# A nanobody against peptide deformylase

The nanobody covers a cleft on peptide deformylase from the Patescibacteria group. Loops and a helix line the cleft, while charged side chains, hydrophobic patches and the target's C-terminal tail form its surroundings.

Target sequence: MRKILQKEDKVLRRIAKEVPVGKITSLEIKKTLREMSAALASQKDGVAIAAPQIGYSLRIFLVSGKIFNKRSDLGDSKRSDLRDSKKYPDLIFINPKILKLSRDKDWLPEGCLSVRWLYGQTLRSKKVRIEAYDEKGKKFTRGAAGLLAQIFQHETDHLNGVLFIDHAKEVKEEKPNAQ

Starting nanobody (VHH): QVQLQESGGGLVQAGGSLRLSCAASGRTDIINPFGWYRQAPGKEREFVATIFITGSTNYADSVKGRFTISRDNAKNTVYLQMNSLKPEDTAVYYCAAQSGLMSGPKYYSEKFYNYWGQGTQVTVSS

Predicted complex (target, then binder):
């Protein structure tokens, strides 16, 4: 499993390269997507990841499909559904382009797997419309609000070498408790 | 922006079970982690459990195996199932939540959470 890089790594400051459309289904890109999924899954707090965060300067990000799970109730005798990731596959965004950002914005708390352990407030559009390619090379568009809209803006910034701390206010360090 | 309301506390005998609920209202579309904290008389508030929007969980060692945190995102509600209760579990239990895109530690400091419920009393008699 590849290491999640931290803010000091220069790859996080590059403008990531587009994946040529004809190469989207290549074995190289499939391997990159598997590595990104594994890195995301390794982090209990992770909801999304961009390719530069594991060292690939490519315009790809993933969103955990688990954020769409309506219930994570373990009230049944045992959680026998070991196929949660299969039921909620990661969403794949290759060569993403934000088509529209709402004028209405929120200051939202934000952190990053590559900016441990800093947290701040970022100004984000409440609604976003994004265009991208999926893992089969098919182009799609998708609207988002709430947390998903924040994710789209955060992950697209990674592809342009922008970290949330570049624009955040009230940045504070909150290291993990030893307990 | 987010309001939390706990329910389900009460008096229970040692060895018994209790289920706490915490309903969120307001800007629920931006909530990521929920947490449960507790405070016994004369003690500092302590971490009990966290659940992320992905369903991933963390527990304090003192409750591991006895308590289960869960969430229903359709109802914007987080639960704490407490089994095999001990007198040491007696405390006011607080629901906590944080909004936004989170990538935090295994345990969040209570200072990390912006939204808190009023608390619900759990009393475990011997």
């Amino acid at each position: 499993m590849r290491k999640i890089l931290q803010k000091e790594d220069k790859v996080l400051r590059r403008i990531a390269k587009e994946v040529p459309v004809g190469k989207i289904t290549s074995l190289e890109i499939k391997k990159t997507l598997r590595e990104m999924s594994a890195a995301l899954a390794s982090q209990k707090d992770g909801v999304a990841i961009a390719a530069p965060q594991i060292g690939y300067s490519l315009r790809i990000f993933l969103v955990s499909g688990k954020i769409f799970n309506k219930r994570s109730d373990l009230g049944d005798s045992k959680r026998s559904d070991l196929r949660d990731s299969k039921k909620y596959p990661d969403l794949i965004f290759i060569n993403p382009k934000i088509l529209k950002l709402s004028r209405d914005k929120d200051w939202l708390p934000e952190g990053c797997l590559s900016v441990r352990w800093l947290y701040g407030q970022t100004l984000r559009s409440k609604k976003v419309r994004i265009e991208a390619y999926d893992e089969k090379g098919k182009k799609f568009t998708r609207g988002a609000a709430g947390l998903l809209a924040q994710i789209f803006q955060h992950e697209t910034d990674h592809l342009n070498g922008v970290l949330f701390i570049d624009h955040a206010k009230e940045v504070k360090e909150e290291k993990p408790n030893a307990q | 922006q987010v309001q939390l309301q706990e329910s389900g506390g009460g008096l229970v005998q040692a060895g018994g079970s209790l289920r706490l609920s915490c309903a969120a209202s307001g800007r629920t579309d931006i909530i990521n982690p929920f947490g449960w904290y507790r405070q016994a008389p004369g003690k500092e508030r302590e971490f009990v459990a966290t659940i992320f929007i992905t369903g991933s969980t963390n527990y304090a060692d003192s409750v591991k195996g006895r308590f289960t945190i869960s969430r229903d995102n359709a109802k914007n509600t987080v639960y704490l199932q407490m089994n095999s209760l001990k007198p040491e579990d007696t405390a006011v239990y607080y629901c906590a939540a944080q909004s936004g895109l989170m990538s935090g530690p295994k345990y969040y400091s209570e200072k990390f959470y912006n939204y808190w419920g009023q608390g619900t009393q759990v009393t475990v008699s011997s």

Residues are numbered sequentially along each chain, not by an antibody scheme. Every structure here, and every gain, loss or tie, is a computed estimate rather than a measurement.

At the start, the binder's CDR3 reaches into the cleft, where its L101 forms backbone hydrogen bonds with target P109 and G111. CDR2 lies against target K44, D45, K66 and I67, and R27 in CDR1 forms a salt bridge with target D106. The framework meets the target loop from N69 to D73. Each design below is made from the running best and compared with it.

## CDR3 in the cleft

The first design is S103E+P105Y. Binder S103 rests against target C112 and L113, with backbone hydrogen bonds to R116 and Y119, while binder P105 lies against target W117 and P176. The change seems to help predicted binding, and this design becomes the running best.

The new E103 keeps target C112 and L113 as neighbours, reaches G46 and V47, and hydrogen-bonds to the backbone of V47, A48 and C112. Binder Y105 meets target Y119 and hydrogen-bonds to E174. Backbone amides are good partners for a carboxylate, which may offset the like charge of nearby target E155. Because the swaps arrive together, neither can take the credit alone.

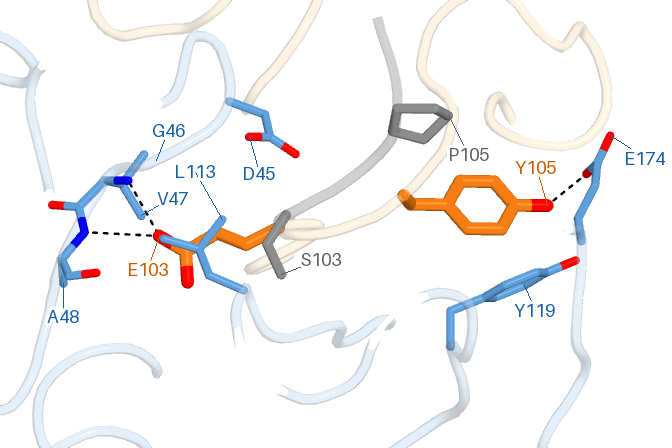
S103E+P105Y, with old side chains in gray, new ones in orange, and target residues including G46, V47, A48, L113, Y119 and E174 in blue. Each close-up shows one of several predicted models, with close polar atoms joined by dashes; some don't hold up in repeat predictions, and the text doesn't count them.

## The CDR2 rim and the target's tail

The next design is F52Y+T54D. Binder F52 leans on target K44 and D45, and binder T54 sits against target V47 and K66. The verdict on this pair is that it seems to hurt predicted binding badly.

Y52 only grazes its target neighbours, and D54 forms a salt bridge with target K66 but loses V47. The whole binder shifts, and CDR1 gives up its salt bridge to target D106 and its backbone hydrogen bond to L147. A new charge pair evidently need not make up for disruption elsewhere, though this design cannot say which swap is responsible.

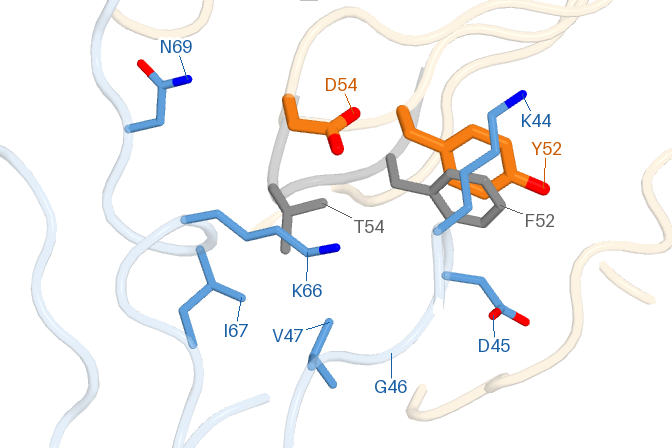
F52Y+T54D beside target K44, D45, V47 and K66.

F52L alone replaces the ring lying on target K44 and D45 with a smaller, branched side chain. Its predicted effect on binding is neutral, so F52 stays. L52 keeps the contact with target D45 but not K44, which suggests that the ring's extra reach contributes little.

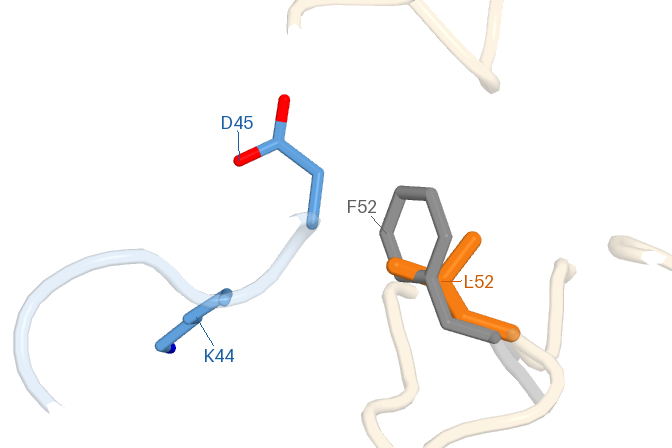
F52L with target K44 and D45.

In CDR3, S109R replaces a serine that hydrogen-bonds to E174 in the target's tail. Introduce it and what you get is no real shift in modelled binding, and the swap is not kept. R109 merely brushes target E174, K175 and N177, and binder F52 loses touch with target K44. No salt bridge appears, perhaps because a long, flexible side chain beside a tail has little to hold it in place.

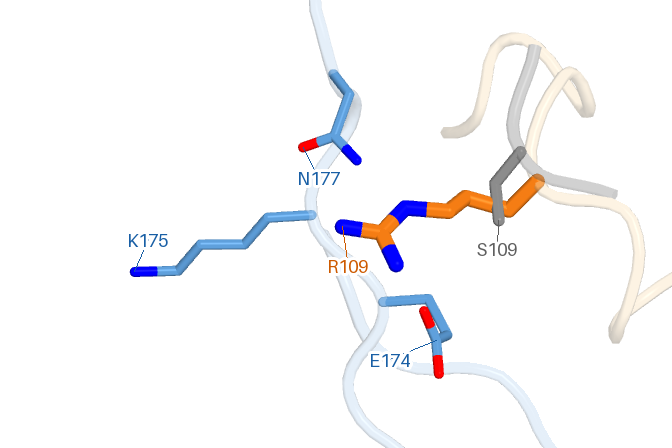
S109R with target E174, K175 and N177.

T54D now comes alone, replacing the threonine that touches target V47 and K66. Versus the running best, this variant is predicted to be much the weaker binder. D54 still touches target K66, this time without a salt bridge, and again loses V47. The aspartate is therefore enough for a large setback without F52Y. A likely reason is that a short, charged side chain is costly to strip of water next to a hydrophobic valine.

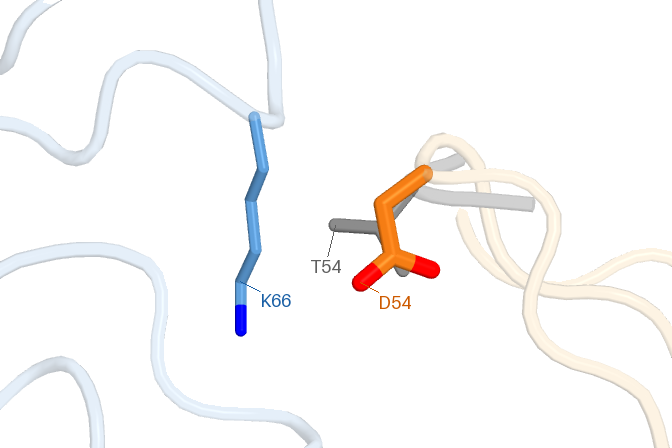
T54D near target K66, with the old binder laid onto the new pose.

F52K+S109Y changes both the ring on target K44 and D45 and the serine bonded to target E174. This pair tends to leave predicted binding alone, and neither swap is carried forward.

K52 lies along target K44 and D45, while Y109 hydrogen-bonds to the backbone of target K175 and N177. The framework picks up contacts with target L74 and D76, but binder N58 loses its hydrogen bond to target K44. These gains and losses may cancel, or both positions may simply be tolerant.

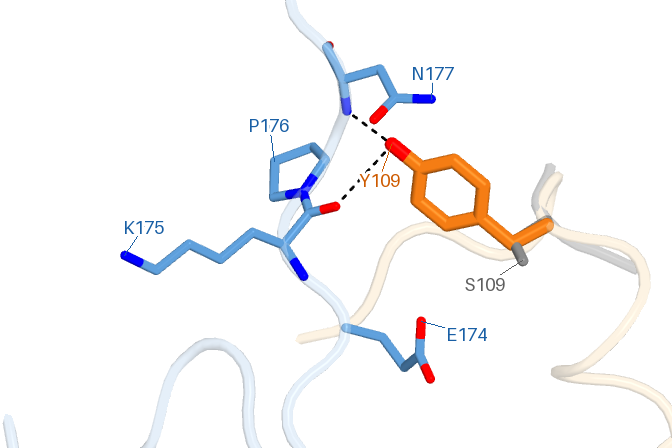
The S109Y swap with target E174, K175, P176 and N177.

F52M puts a flexible, nonpolar chain in place of the same ring over target K44 and D45. The change seems to do nothing to predicted binding, and F52 remains. Like leucine, methionine holds on to target D45 alone, further evidence that this position does not need an aromatic ring.

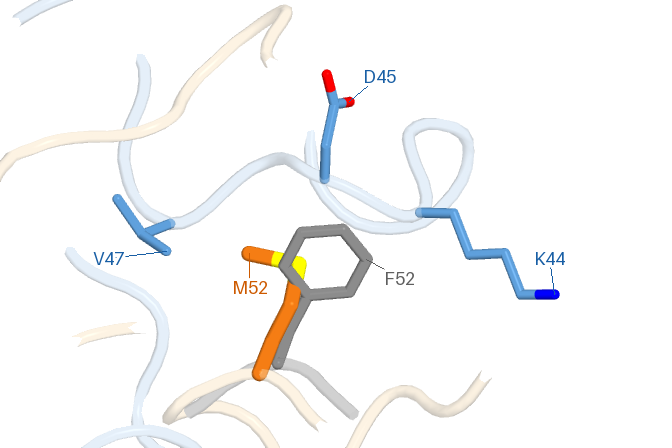
F52M with target K44, D45 and V47.

## CDR3 from the cleft to the tail

Y105V removes the binder tyrosine that rests on target Y119 and E174 and hydrogen-bonds to the latter. The assessment here is that the swap seems to help predicted binding. It becomes the running best, which now carries E103 and V105.

V105 touches only target Y119, so the design improves while giving up a hydrogen bond. A compact, β-branched side chain may fit the target's aromatic ring more easily or steady the binder loop, but the contacts alone do not explain the gain.

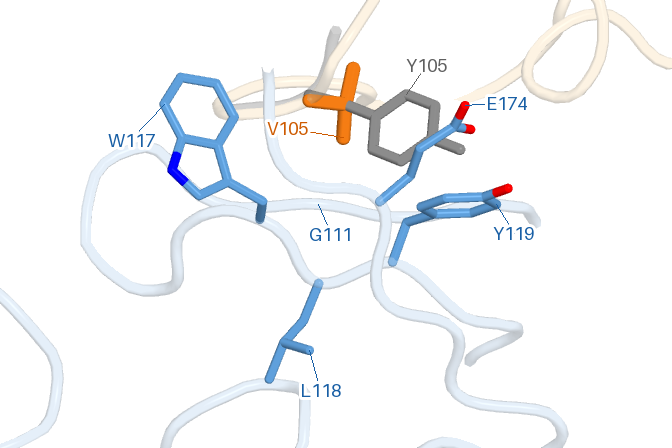
Y105V with target W117, L118, Y119 and E174.

S99L+E103Y enlarges two CDR3 residues. Binder S99 barely reaches target P109, whereas binder E103 is hydrogen-bonded to the target backbone at V47, A48 and C112. The computed effect on binding is negative, and the pair is dropped.

L99 settles against target P109, and Y103 spreads across target D45 to V47 and G111 to L113, but the glutamate's hydrogen bonds are gone. Binder K106 also loses its salt bridge to target E174. Filling the cleft is plausibly no substitute for satisfying its backbone groups, although S99L could share the blame.

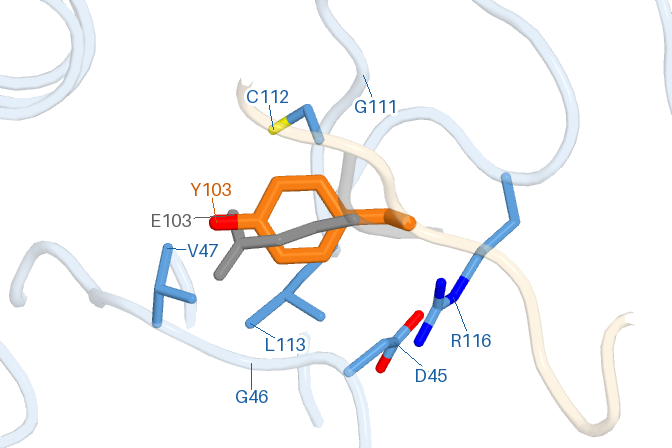
The E103Y swap among target D45, G46, V47, G111, C112 and L113.

K106V+F112L alters the binder lysine that touches target P176 and pairs with E174, along with a phenylalanine at the very edge of target Y119. Make both swaps and predicted binding stays about where it was, so neither is kept. V106 nestles among target W117, E174, K175 and P176, while L112 makes no lasting contact. Binder Y108 gains a hydrogen bond to the backbone of target N177. The new contacts may compensate for the missing salt bridge.

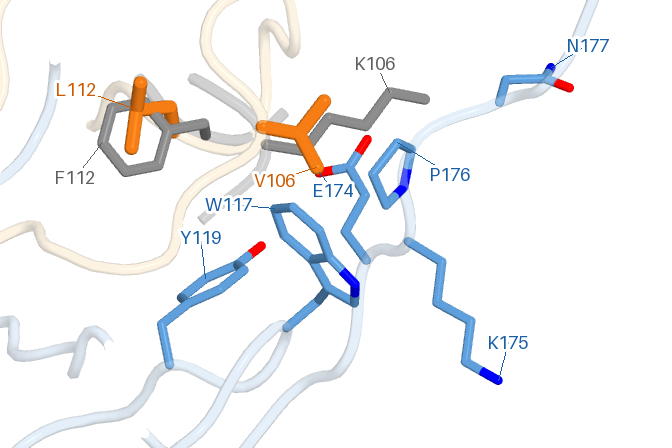
K106V+F112L with target W117, Y119 and E174 to N177.

K106V alone removes the same lysine from target E174 and P176 while leaving binder F112 in place. Versus the running best, it is expected to be an equally good binder, and K106 stays. V106 finds the same target neighbours as in the paired design. This position appears to accept either a charge pair or nonpolar packing, and the two designs together suggest that the ring of F112 matters little.

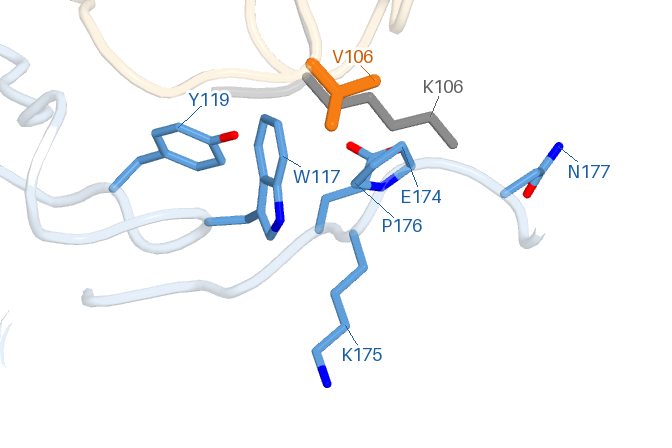
K106V with target W117, E174, K175 and P176.

## Around target D45, V47 and P109

T54V+S99A removes a hydroxyl from each of two binder loops. In the current running best, T54 touches only target K66, and S99 skims target P109. Taken together, the swaps tend to leave modelled binding unchanged, and they are not adopted.

V54 contacts both target V47 and K66, and A99 sits against target P109, while binder K106 loses its salt bridge to target E174. Valine has nearly the shape of threonine and carries no charge, which probably explains why it is accepted where aspartate is not.

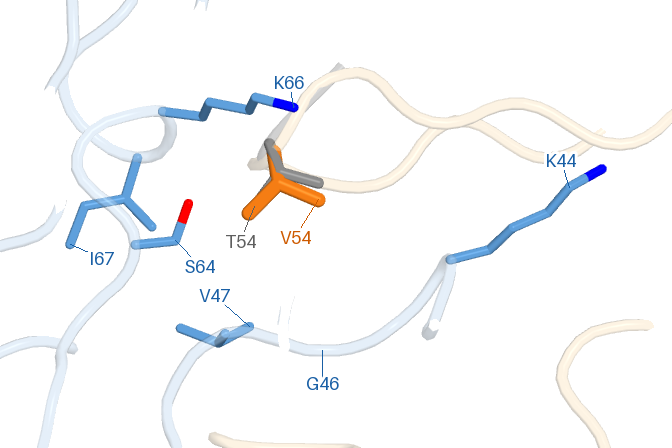
The T54V swap with target V47, S64, K66 and I67.

Y107L replaces a CDR3 tyrosine that lies against target D45. The change seems to hurt predicted binding severely, so Y107 stays.

L107 finds no steady partner, and the binder moves on the target. Binder L101 loses target V47 in the cleft. In the framework, S70 parts from target D73 and N73 loses its backbone hydrogen bond to target K70. Such widespread losses suggest that the tyrosine braces CDR3 and helps set the binder's orientation, a bigger role than its modest direct contact implies.

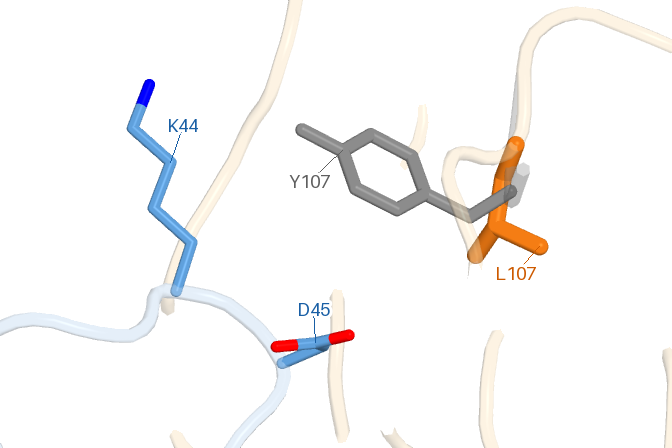
Y107L with target K44 and D45.

T54V comes next on its own, replacing the threonine beside target K66. Its effect on computed binding is neutral, and T54 is retained. V54 again adds a contact with target V47, while binder S70 loses target D73. The threonine hydroxyl thus appears dispensable, which points to aspartate's charge or shape as the cause of the T54D setback.

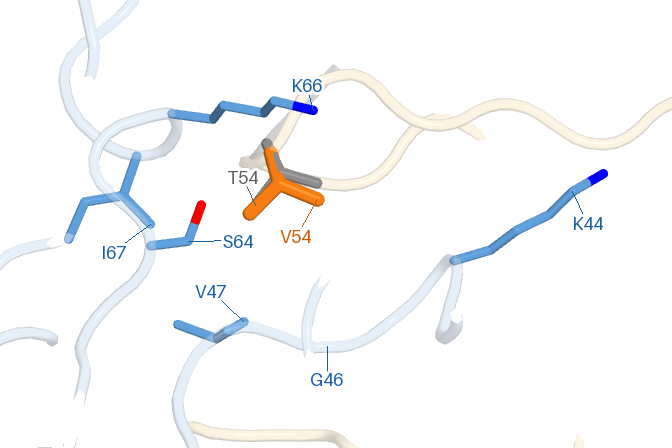
T54V alone, with target K44, V47, K66 and I67.

N114V changes a residue near the end of CDR3 that has only a glancing contact with target P109. Introduce it and the result is no shift in predicted binding, so the running best stands. V114 has no consistent contact with the target. There is probably little interaction to lose at this peripheral position.

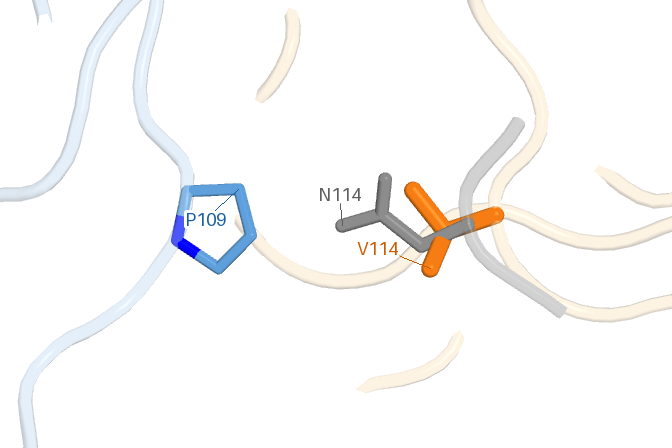
N114V with target P109.

E103G removes the binder side chain that lies among target G46, V47, C112 and L113 and hydrogen-bonds to the backbone of V47 and A48. Versus the running best, this variant is predicted to be the weaker binder.

G103 is left with just a backbone hydrogen bond to target Y119. Its neighbours rearrange too: binder V105 trades target Y119 for W117, and binder L101 loses target I151. This single swap supports a real contribution from the glutamate, probably through anchoring in the cleft, though glycine's flexibility may add to the loss.

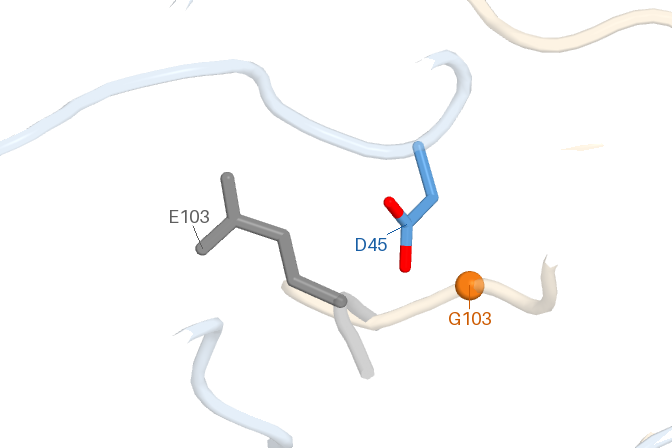
E103G near target D45, with the old binder laid onto the new pose.

## The whole interface

The best design overall carries S103E+P105V relative to the start, with position 105 reached by way of tyrosine. It is predicted to bind better than the starting nanobody, and its interface is modelled with confidence.

Final sequence: QVQLQESGGGLVQAGGSLRLSCAASGRTDIINPFGWYRQAPGKEREFVATIFITGSTNYADSVKGRFTISRDNAKNTVYLQMNSLKPEDTAVYYCAAQSGLMEGVKYYSEKFYNYWGQGTQVTVSS

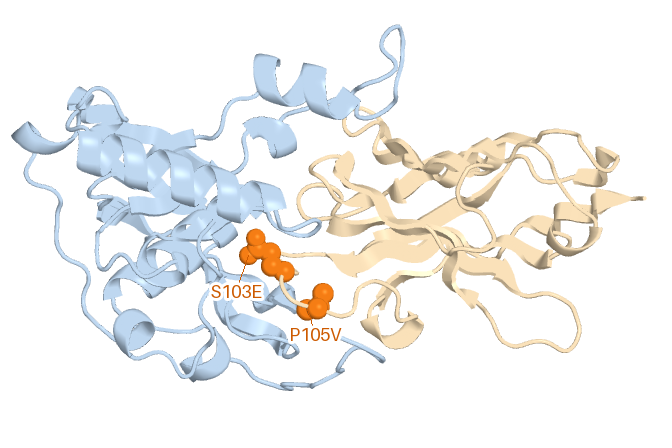
The final complex, with the target in pale blue, the binder in pale orange, and the side chains that differ from the start as orange spheres.

The predictions favor a binder whose CDR3 is anchored in the cleft. Binder L101 supplies nonpolar packing and backbone hydrogen bonds, although no swap tests it. Position 103 does best, among the residues tried, with a glutamate that bonds to the target backbone at V47 and A48. Position 105 prefers compact valine to tyrosine against target Y119, and position 107 favors keeping its tyrosine against target D45. In CDR2, position 54 suits a small, uncharged, β-branched residue, either threonine or valine.

Binder positions 52, 106, 109, 112 and 114 accept other side chains without a predicted gain, so extra contacts there offer little. The swaps to avoid are aspartate at 54 and leucine at 107 above all, followed by replacements at 103 that give up the glutamate's hydrogen bonds.